# Mutating a minibinder against an NBR1-Ig-like domain

The target was an NBR1-Ig-like domain-containing protein from Thermomonosporaceae.

Target sequence: MRASNPPAAPPRHRGDAATFIADITLPDCTRVGTGKTVTKVWRLKNSGKVPWEGYSLRRIDVPQRADQCQTISDVPIDDTRPGKMVDIRTDITTPRKPGLCYVRFKMVDASGKVAFPGSRPVNFQIIVQ

Starting minibinder: DEETLKIFKTDDGYLIVTLTKFKNGTANLSINIVRNGDAAFKIDIPFSRRRSKEEVRRRLLRELGHIVKPKELEKVFKIIEQ

Folding the sequences together gives this model.
């Protein structure tokens, strides 16, 4: 009998929901030179009933090793009403060593608690060469 | 829940392995493959951790044996056996 994943844990706030819309910049496998700073932009939608106020994308791939892409730890999310989209921007600084940067983030509320513990992380995946 | 992420360099790219262990005794294996800088190949393989290691190995061989090289498959299995 094939196993299935358990139901996703509910959102921290009843009625909260997020939908990933697009990688506006730096789609998966984008090539970026070593030692460069580029801007990542994700587009998400507040697809729930809870206004997002003081929310951030928190990097979960920590500590940031020197051979990985460097980012700030908490990427602020502009206040976003239910039904609205938001573009979330952060700078990525590539290491001097070629390789793959695969970095994951989870959305946290204003108190710093994970908003969607049952959801897949938001990420970027770029090839440094 | 417990998550493990490993990234391996391969001959033509990268192999990204994510293992999520759930409280209910199941797991999800996510395989993401980068080849020659081109579109990632992604597959999710849920499985029960209550099954024997031999059963899990046979399942992984069936699901992944045509996608990854034998050396790479052994790396995946070692992640699951930790």
């Amino acid at each position: 009998m094939r196993a299935s994943n358990p139901p996703a844990a509910p959102p921290r706030h009843r009625g909260d929901a997020a939908t990933f819309i697009a990688d506006i910049t730096l789609p998966d496998c984008t090539r970026v030179g070593t030692g460069k700073t580029v801007t990542k932009v994700w587009r998400l939608k507040n697809s729930g009933k809870v206004p997002w106020e003081g929310y951030s994308l928190r990097r979960i791939d920590v500590p940031q090793r020197a051979d990985q892409c460097q980012t700030i730890s908490d990427v602020p999310i502009d206040d976003t009403r239910p039904g609205k989209m938001v573009d979330i921007r952060t700078d990525i600084t590539t290491p001097r060593k070629p390789g793959l940067c695969y970095v994951r983030f989870k959305m946290v509320d204003a108190s710093g608690k994970v908003a969607f513990p049952g959801s897949r992380p938001v990420n970027f995946q770029i090839i440094v060469q | 829940d417990e998550e493990t992420l490993k990234i391996f360099k391969t001959d033509d790219g990268y192999l990204i392995v994510t293992l999520t262990k759930f409280k209910n005794g199941t797991a999800n294996l996510s395989i993401n493959i980068v080849r020659n800088g081109d579109a990632a190949f992604k597959i999710d393989i849920p499985f029960s951790r209550r099954r024997s290691k031999e059963e899990v190995r046979r399942r992984l061989l069936r699901e992944l044996g045509h996608i990854v090289k034998p050396k790479e498959l052994e790396k995946v299995f070692k992640i699951i056996e930790q």

Every structure and outcome here was computed rather than measured, by predicting each complex and scoring its interface.

## Round 1: N24F

The loop mutation N24F left predicted binding about the same. The binder's asparagine had only grazed the target's P6, and phenylalanine found no lasting partner. A larger hydrophobic side chain probably offered little without a surface to bury itself against. The starting design remained the running best.

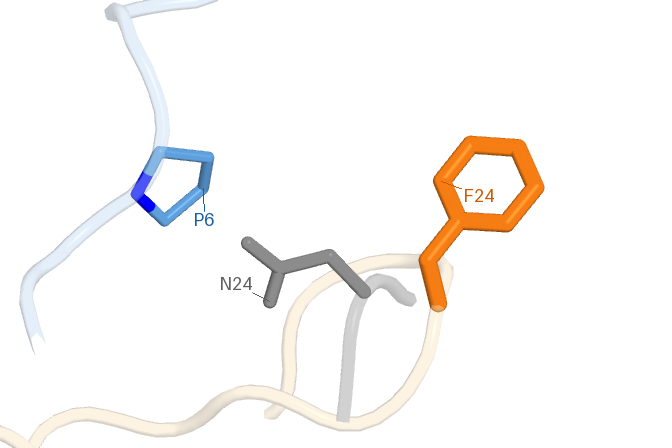
N24F near the target's P6, with the old side chain in gray, the new one in orange and target residues in blue. Here and below, any dashes link polar atoms that lie close in one sampled model; the discussion ignores those that don't recur across predictions.

## Round 2: G37D

G37D, in another loop, was predicted to bind worse and was dropped. The glycine had sat at the fringe of the target's C29, R31 and I127, and with aspartate the complex could not be modelled with confidence. Glycine takes up little room and allows backbone angles that other residues resist, so either property may have mattered.

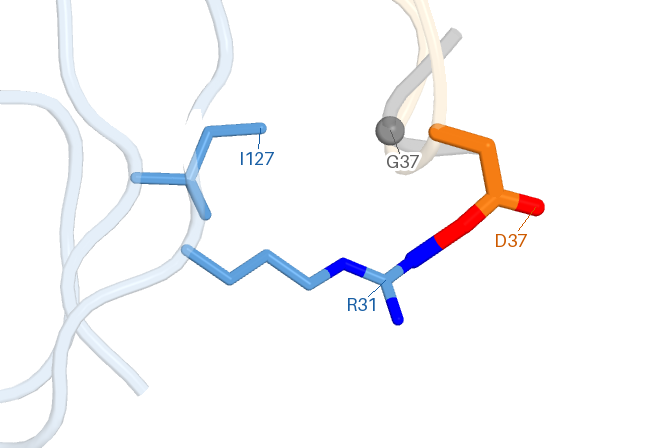
G37D with the target's R31 and I127.

## Round 3: L5Y, P46M and S48M

Combining L5Y in strand 1 with P46M and S48M in strand 4 gave a much poorer predicted binder. The leucine had rested against the target's Y102 and R104, the proline against A3 and S4, and the serine had just reached A3. The mutant had no reliable placement on the target. All three side chains grew, making crowding plausible, but the blame could not be divided. None was kept.

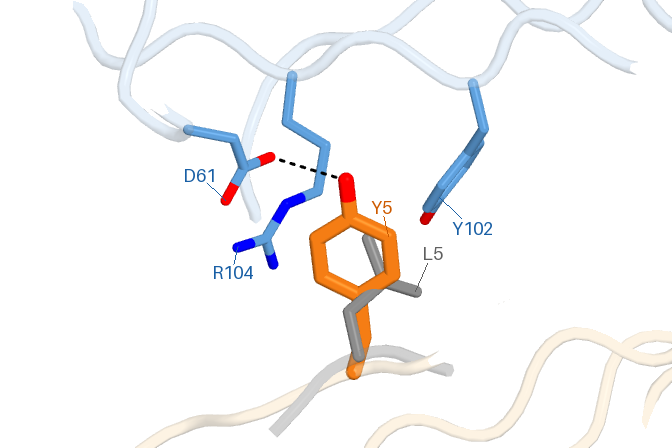
L5Y with the target's D61, Y102 and R104.

## Round 4: A27N, S30W and P46T

With A27N and S30W in strand 3 and P46T in strand 4, the design was far superior by the score and became the running best.

The binder's S30 had hardly reached the target's R120, whereas W30 lay against it. Tryptophan's broad ring is a good partner for arginine's flat, charged end. N27 lost the alanine's faint contact with the target's N5, and T46 traded the proline's packing against A3 and S4 for a light touch on P6.

The binder also shifted. Its L5 left the target's R104 and met D61, its T18 settled against R104, and its I16 reached Q125. The tryptophan was an appealing explanation, but the gain belonged to the three mutations together.

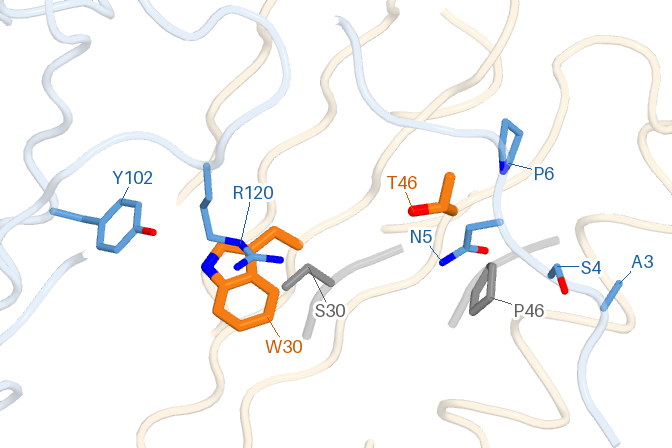
P46T and S30W with the target's A3, S4, N5, P6, Y102 and R120.

## Round 5: Y14M

Y14M in strand 2 was predicted to bind far worse than the new running best and was discarded. The tyrosine had covered the target's G99 and L100, and methionine left the binder's position uncertain. Glycine exposes a stretch of backbone that a flat ring can lie on, and a narrow, flexible side chain was probably a poor substitute.

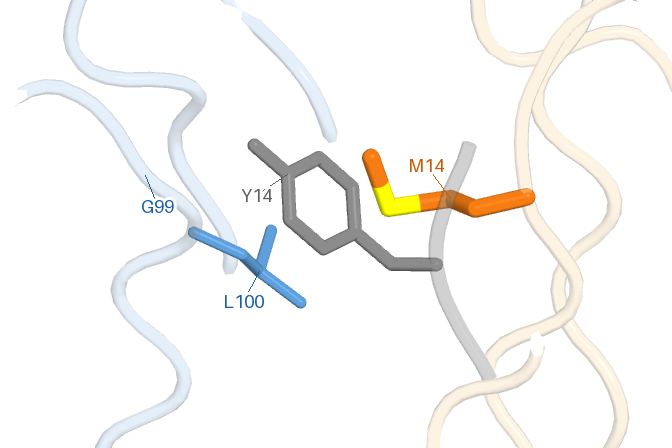
Y14M with the target's G99 and L100.

## Round 6: F22P

F22P, further along strand 2, was inferior by the score and was not kept. Phenylalanine had brushed the target's P117 and G118, while proline held no consistent contact. The binder moved, and its I16 parted from the target's Q125. Proline lacks the backbone NH used in strand pairing, so a distorted strand may have cost more than the lost ring.

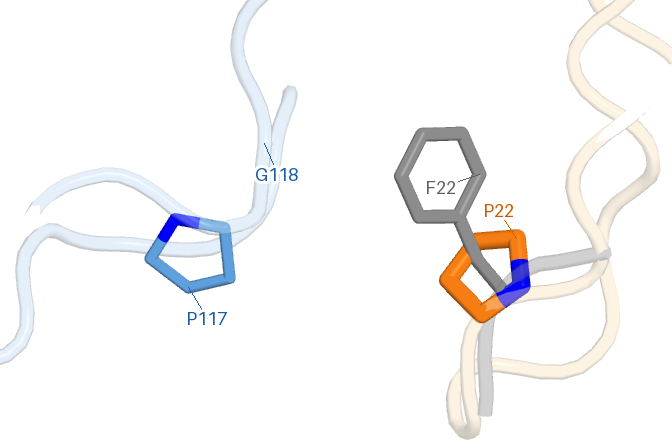
F22P near the target's P117 and G118.

## Round 7: V34I, K42R and D44L

Predicted binding was much worse with V34I in strand 3 plus K42R and D44L in strand 4, so the running best stood. Isoleucine kept the valine's contact with the target's C29 and added L100 and Q125. However, the binder's K42 had formed a salt bridge with the target's D28, and its D44 with R120. Both bridges vanished, and the new R42 sat near the target's like-charged R120.

The binder shifted too, separating its I16 and T18 from the target's Q125 and R104. Poorer charge pairing may have outweighed the extra packing, though no mutation was isolated.

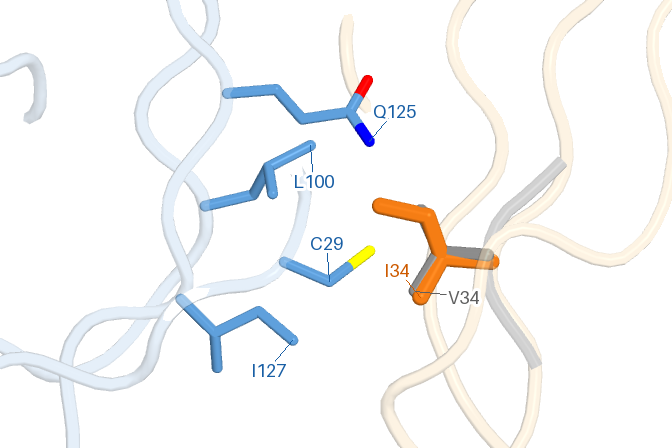
V34I with the target's C29, L100, Q125 and I127.

## Round 8: E63Q

E63Q in helix 1 was essentially level by the score, and the running best kept its glutamate. That residue had formed a salt bridge with the target's R2, which neutral glutamine did not replace with any stable contact. The bridge seemed to contribute little, perhaps because R2 lay on an exposed, mobile end of the target chain.

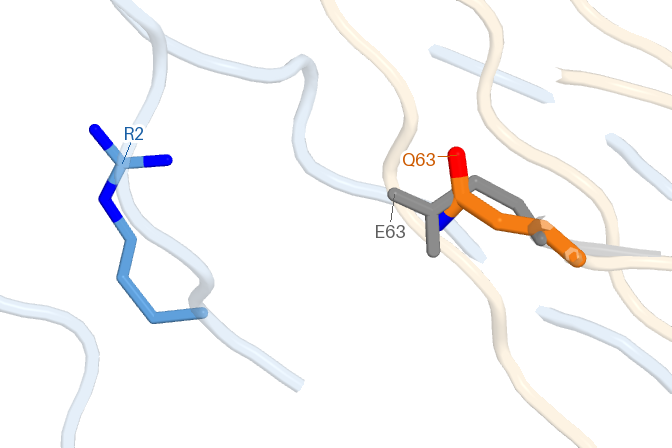
E63Q near the target's R2.

## Round 9: D1Y, E3Q and D44L

A far poorer predicted binder came from D1Y at the N-terminus, E3Q in strand 1 and D44L in strand 4. The binder's D1 had only skimmed the target's P117, but its E3 had formed salt bridges with R104 and K106, and its D44 with R120. Without these acids, no dependable binding arrangement emerged. Removing negative charge opposite a basic surface was a likely cause, although the individual costs were unknown. All three mutations were dropped.

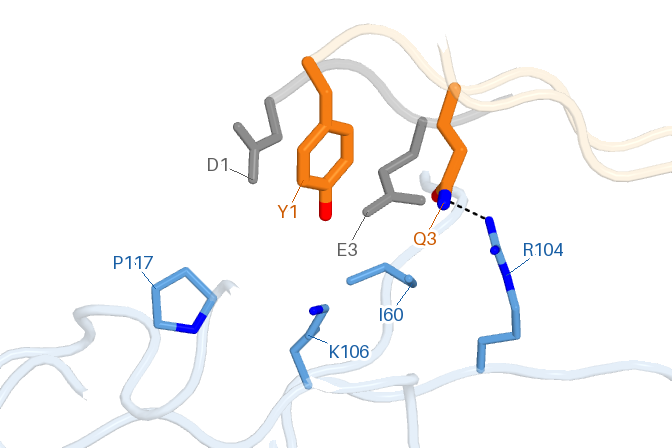
E3Q and D1Y with the target's I60, R104, K106 and P117.

## Round 10: T18W, K42H and D44Q

T18W in strand 2, together with K42H and D44Q in strand 4, was far inferior by the score and was set aside. Tryptophan extended the threonine's contact with the target's R104 to R120 and P121. Meanwhile, H42 and Q44 lost the salt bridges to the target's D28 and R120. The binder's L5 swung from the target's D61 back to R104, and its I16 lost Q125.

As in round 7, added packing came with broken strand 4 bridges, which suggested that those charges mattered without ruling out harm from the larger side chain.

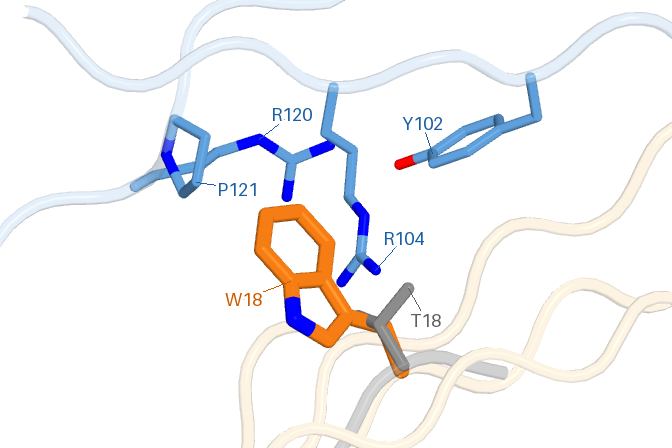
T18W with the target's Y102, R104, R120 and P121.

## Round 11: I16Y

On its own, I16Y in strand 2 made predicted binding much worse. The isoleucine had nestled against the target's L100, Y102 and Q125, and the tyrosine version could not be placed with any certainty. This central spot appeared to suit a compact, branched hydrophobic residue, with too little room for a long ring and its hydroxyl. Isoleucine stayed.

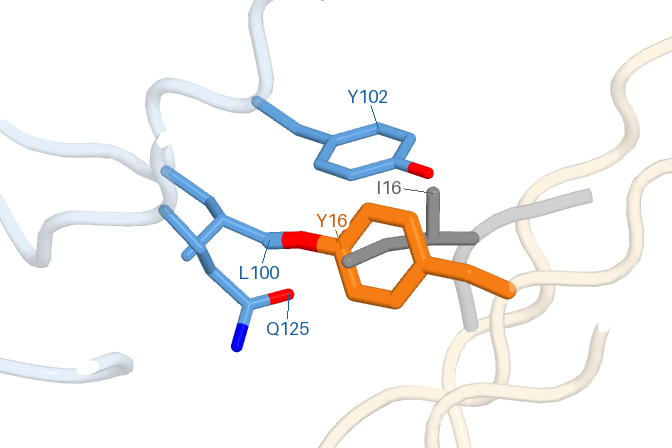
I16Y with the target's L100, Y102 and Q125.

## Round 12: Y14L, T18E and F22W

Three strand 2 mutations, Y14L, T18E and F22W, produced a much poorer predicted binder and were not carried forward. Much of the local chemistry looked attractive. E18 formed salt bridges with the target's R104 and R120 and hydrogen-bonded to Y102. W22 lay against the target's A8, G118 and S119, and the binder's W30 gained R2.

Against that, L14 held the target's L100 but left G99. The binder's D44 lost its bridge to R120, its I16 lost Q125, and its L5 exchanged D61 for R104. The new glutamate may simply have taken R120 from D44. Losing the ring at position 14 also echoed round 5, but could not be singled out.

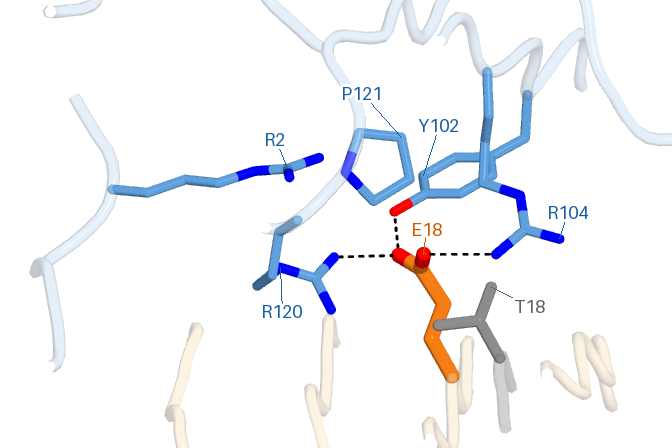
T18E with the target's R2, Y102, R104, R120 and P121.

## Round 13: D38Q

D38Q in strand 4 was predicted to bind better and joined the running best. Both side chains made only glancing contact with the target's C29, so local contacts did not explain the gain. Elsewhere, the binder's E3 met the target's I60, its N24 hydrogen-bonded to the backbone of A8, and its W30 reached R2. Removing a negative charge in the neighborhood of the target's D28 might have helped the binder settle.

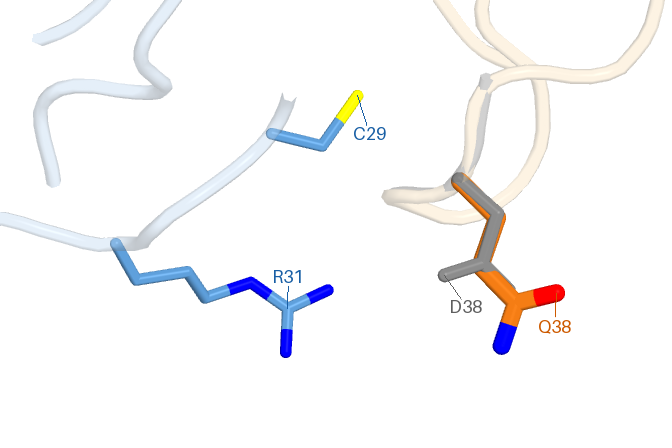
D38Q with the target's C29 and R31.

## Round 14: F22H

F22H in strand 2 was superior by the score and was carried forward. By this stage, the binder's F22 rested against the target's A8 and G118, and histidine kept the same partners. The contacts therefore left the improvement unexplained. A smaller, more polar ring may have suited these target loops while preserving the strand backbone in a way that proline could not.

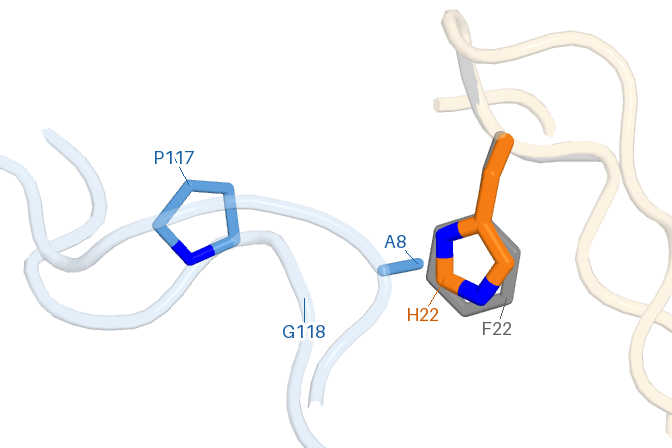
F22H with the target's A8, P117 and G118.

## Round 15: D1I, I7W and N32L

The design bearing D1I at the N-terminus, I7W in strand 1 and N32L in strand 3 was predicted to bind far worse and was dropped. I1 and L32 firmed up faint contacts with the target's P117 and Q125, respectively, and W7 added Q68 to the isoleucine's partners, L100 and Y102. Hydrogen bonds also appeared from the binder's Y14 to the target's L100 backbone and from its N28 to R120.

Yet the binder's E3, L5 and I16 lost the target's I60, D61 and Q125, respectively. The new hydrophobic bulk may have disturbed the existing fit, though the responsible mutation was unclear.

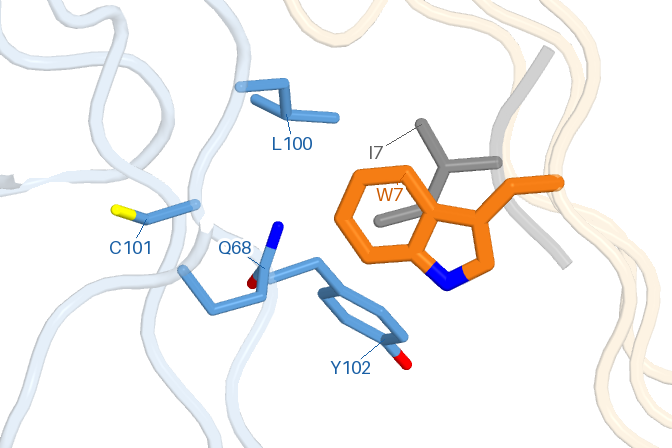
I7W with the target's Q68, L100, C101 and Y102.

## Round 16: V34W

V34W in strand 3 was far inferior by the score, so valine was retained. It had fitted against the target's C29, whereas tryptophan yielded no trustworthy model of the complex. Isoleucine had at least found a place here in round 7, suggesting that the site could physically hold a little more bulk but not a double ring.

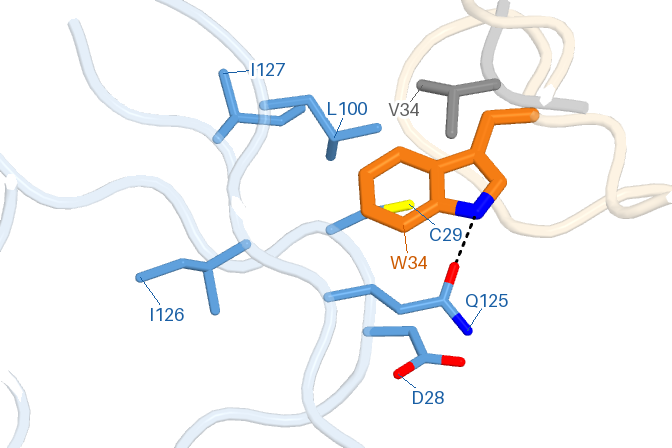
V34W with the target's D28, C29, L100, Q125 and I127.

## Round 17: I7M

The strand 1 mutation I7M gave a much poorer predicted binder and was discarded. Isoleucine had sat snugly against the target's L100 and Y102, while methionine only grazed those residues and Q68. The binder's N32 gained a hydrogen bond to the target's Q125, but its I16 lost that residue and its E3 lost I60. With tryptophan also part of a losing design, isoleucine's compact, branched shape seemed to matter more than hydrophobicity alone.

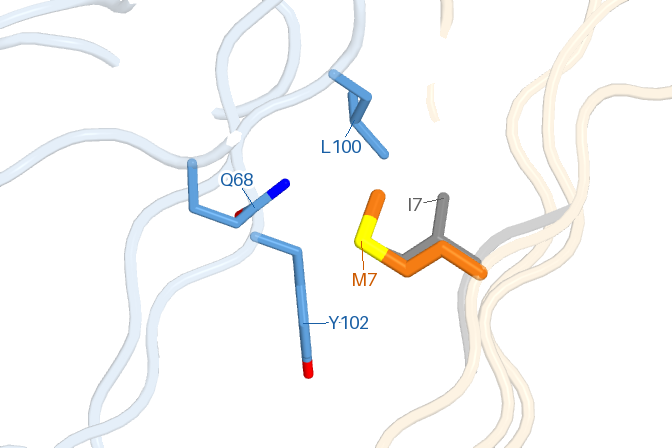
I7M with the target's Q68, L100 and Y102.

## Round 18: N36Y

With the loop mutation N36Y, the design was predicted to bind much worse, and the running best was unchanged. Asparagine had lightly touched the target's R31, whereas tyrosine pressed against R31 and I127. The binder shifted, bringing its H22 and N24 against the target's P6 and letting its N32 hydrogen-bond to Q125. Its E3 lost I60 and the salt bridge with K106, and its L5 lost D61. The new ring seemed to gain its contacts at the expense of strand 1.

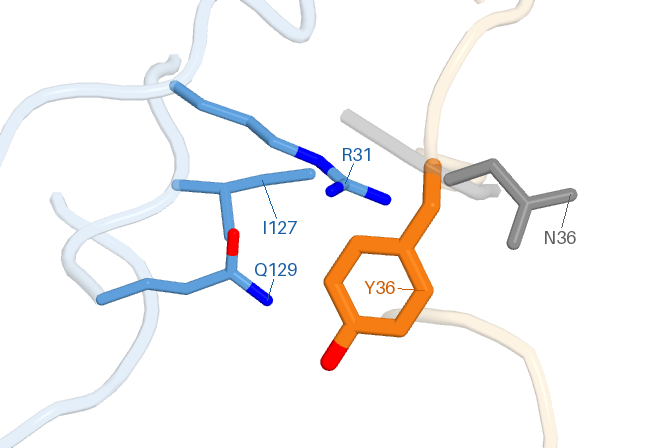
N36Y with the target's R31, I127 and Q129, with the old binder laid onto the new pose.

## The overall best design

The best design came from round 14 and carried F22H, A27N, S30W, D38Q and P46T. It was a far better predicted binder than the starting design, and its interface was modelled with confidence.

Final sequence: DEETLKIFKTDDGYLIVTLTKHKNGTNNLWINIVRNGQAAFKIDITFSRRRSKEEVRRRLLRELGHIVKPKELEKVFKIIEQ

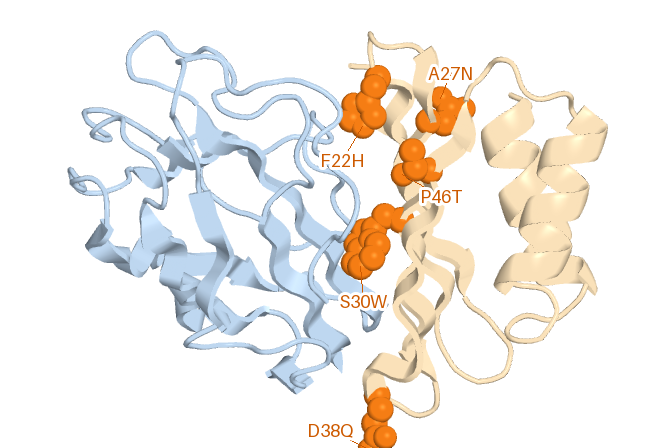
The final complex, with the target in pale blue, the binder in pale orange and side chains that differ from the start as orange spheres.

## What this target wants from a binder

The predictions favored a closely fitted hydrophobic patch around the target's L100 and Y102. On the binder, that meant branched isoleucines at 7 and 16, tyrosine's ring at 14 over the target's G99, and a small valine at 34 against C29. Each single substitution at these positions was very costly. The binder's L5 extended the patch toward the target's D61.

Around it, the favored design paired opposite charges: the binder's E3 with the target's R104 and K106, its K42 with D28, and its D44 with R120. Its W30 lay against the target's R120 and hydrogen-bonded to Y102, while its small T18 met R104. These positions were changed only in combinations, so their individual worth was less certain. At the edges, single mutations supported histidine at binder position 22 and neutral glutamine at 38.

The predictions argued against large rings at binder positions 16, 34 and 36, methionine at 7 or 14, proline at 22 and aspartate at 37. They also disfavored every combination that broke the strand 4 salt bridges. New contacts were generally a poor trade when they came with the loss of established ones, particularly that between the binder's I16 and the target's Q125.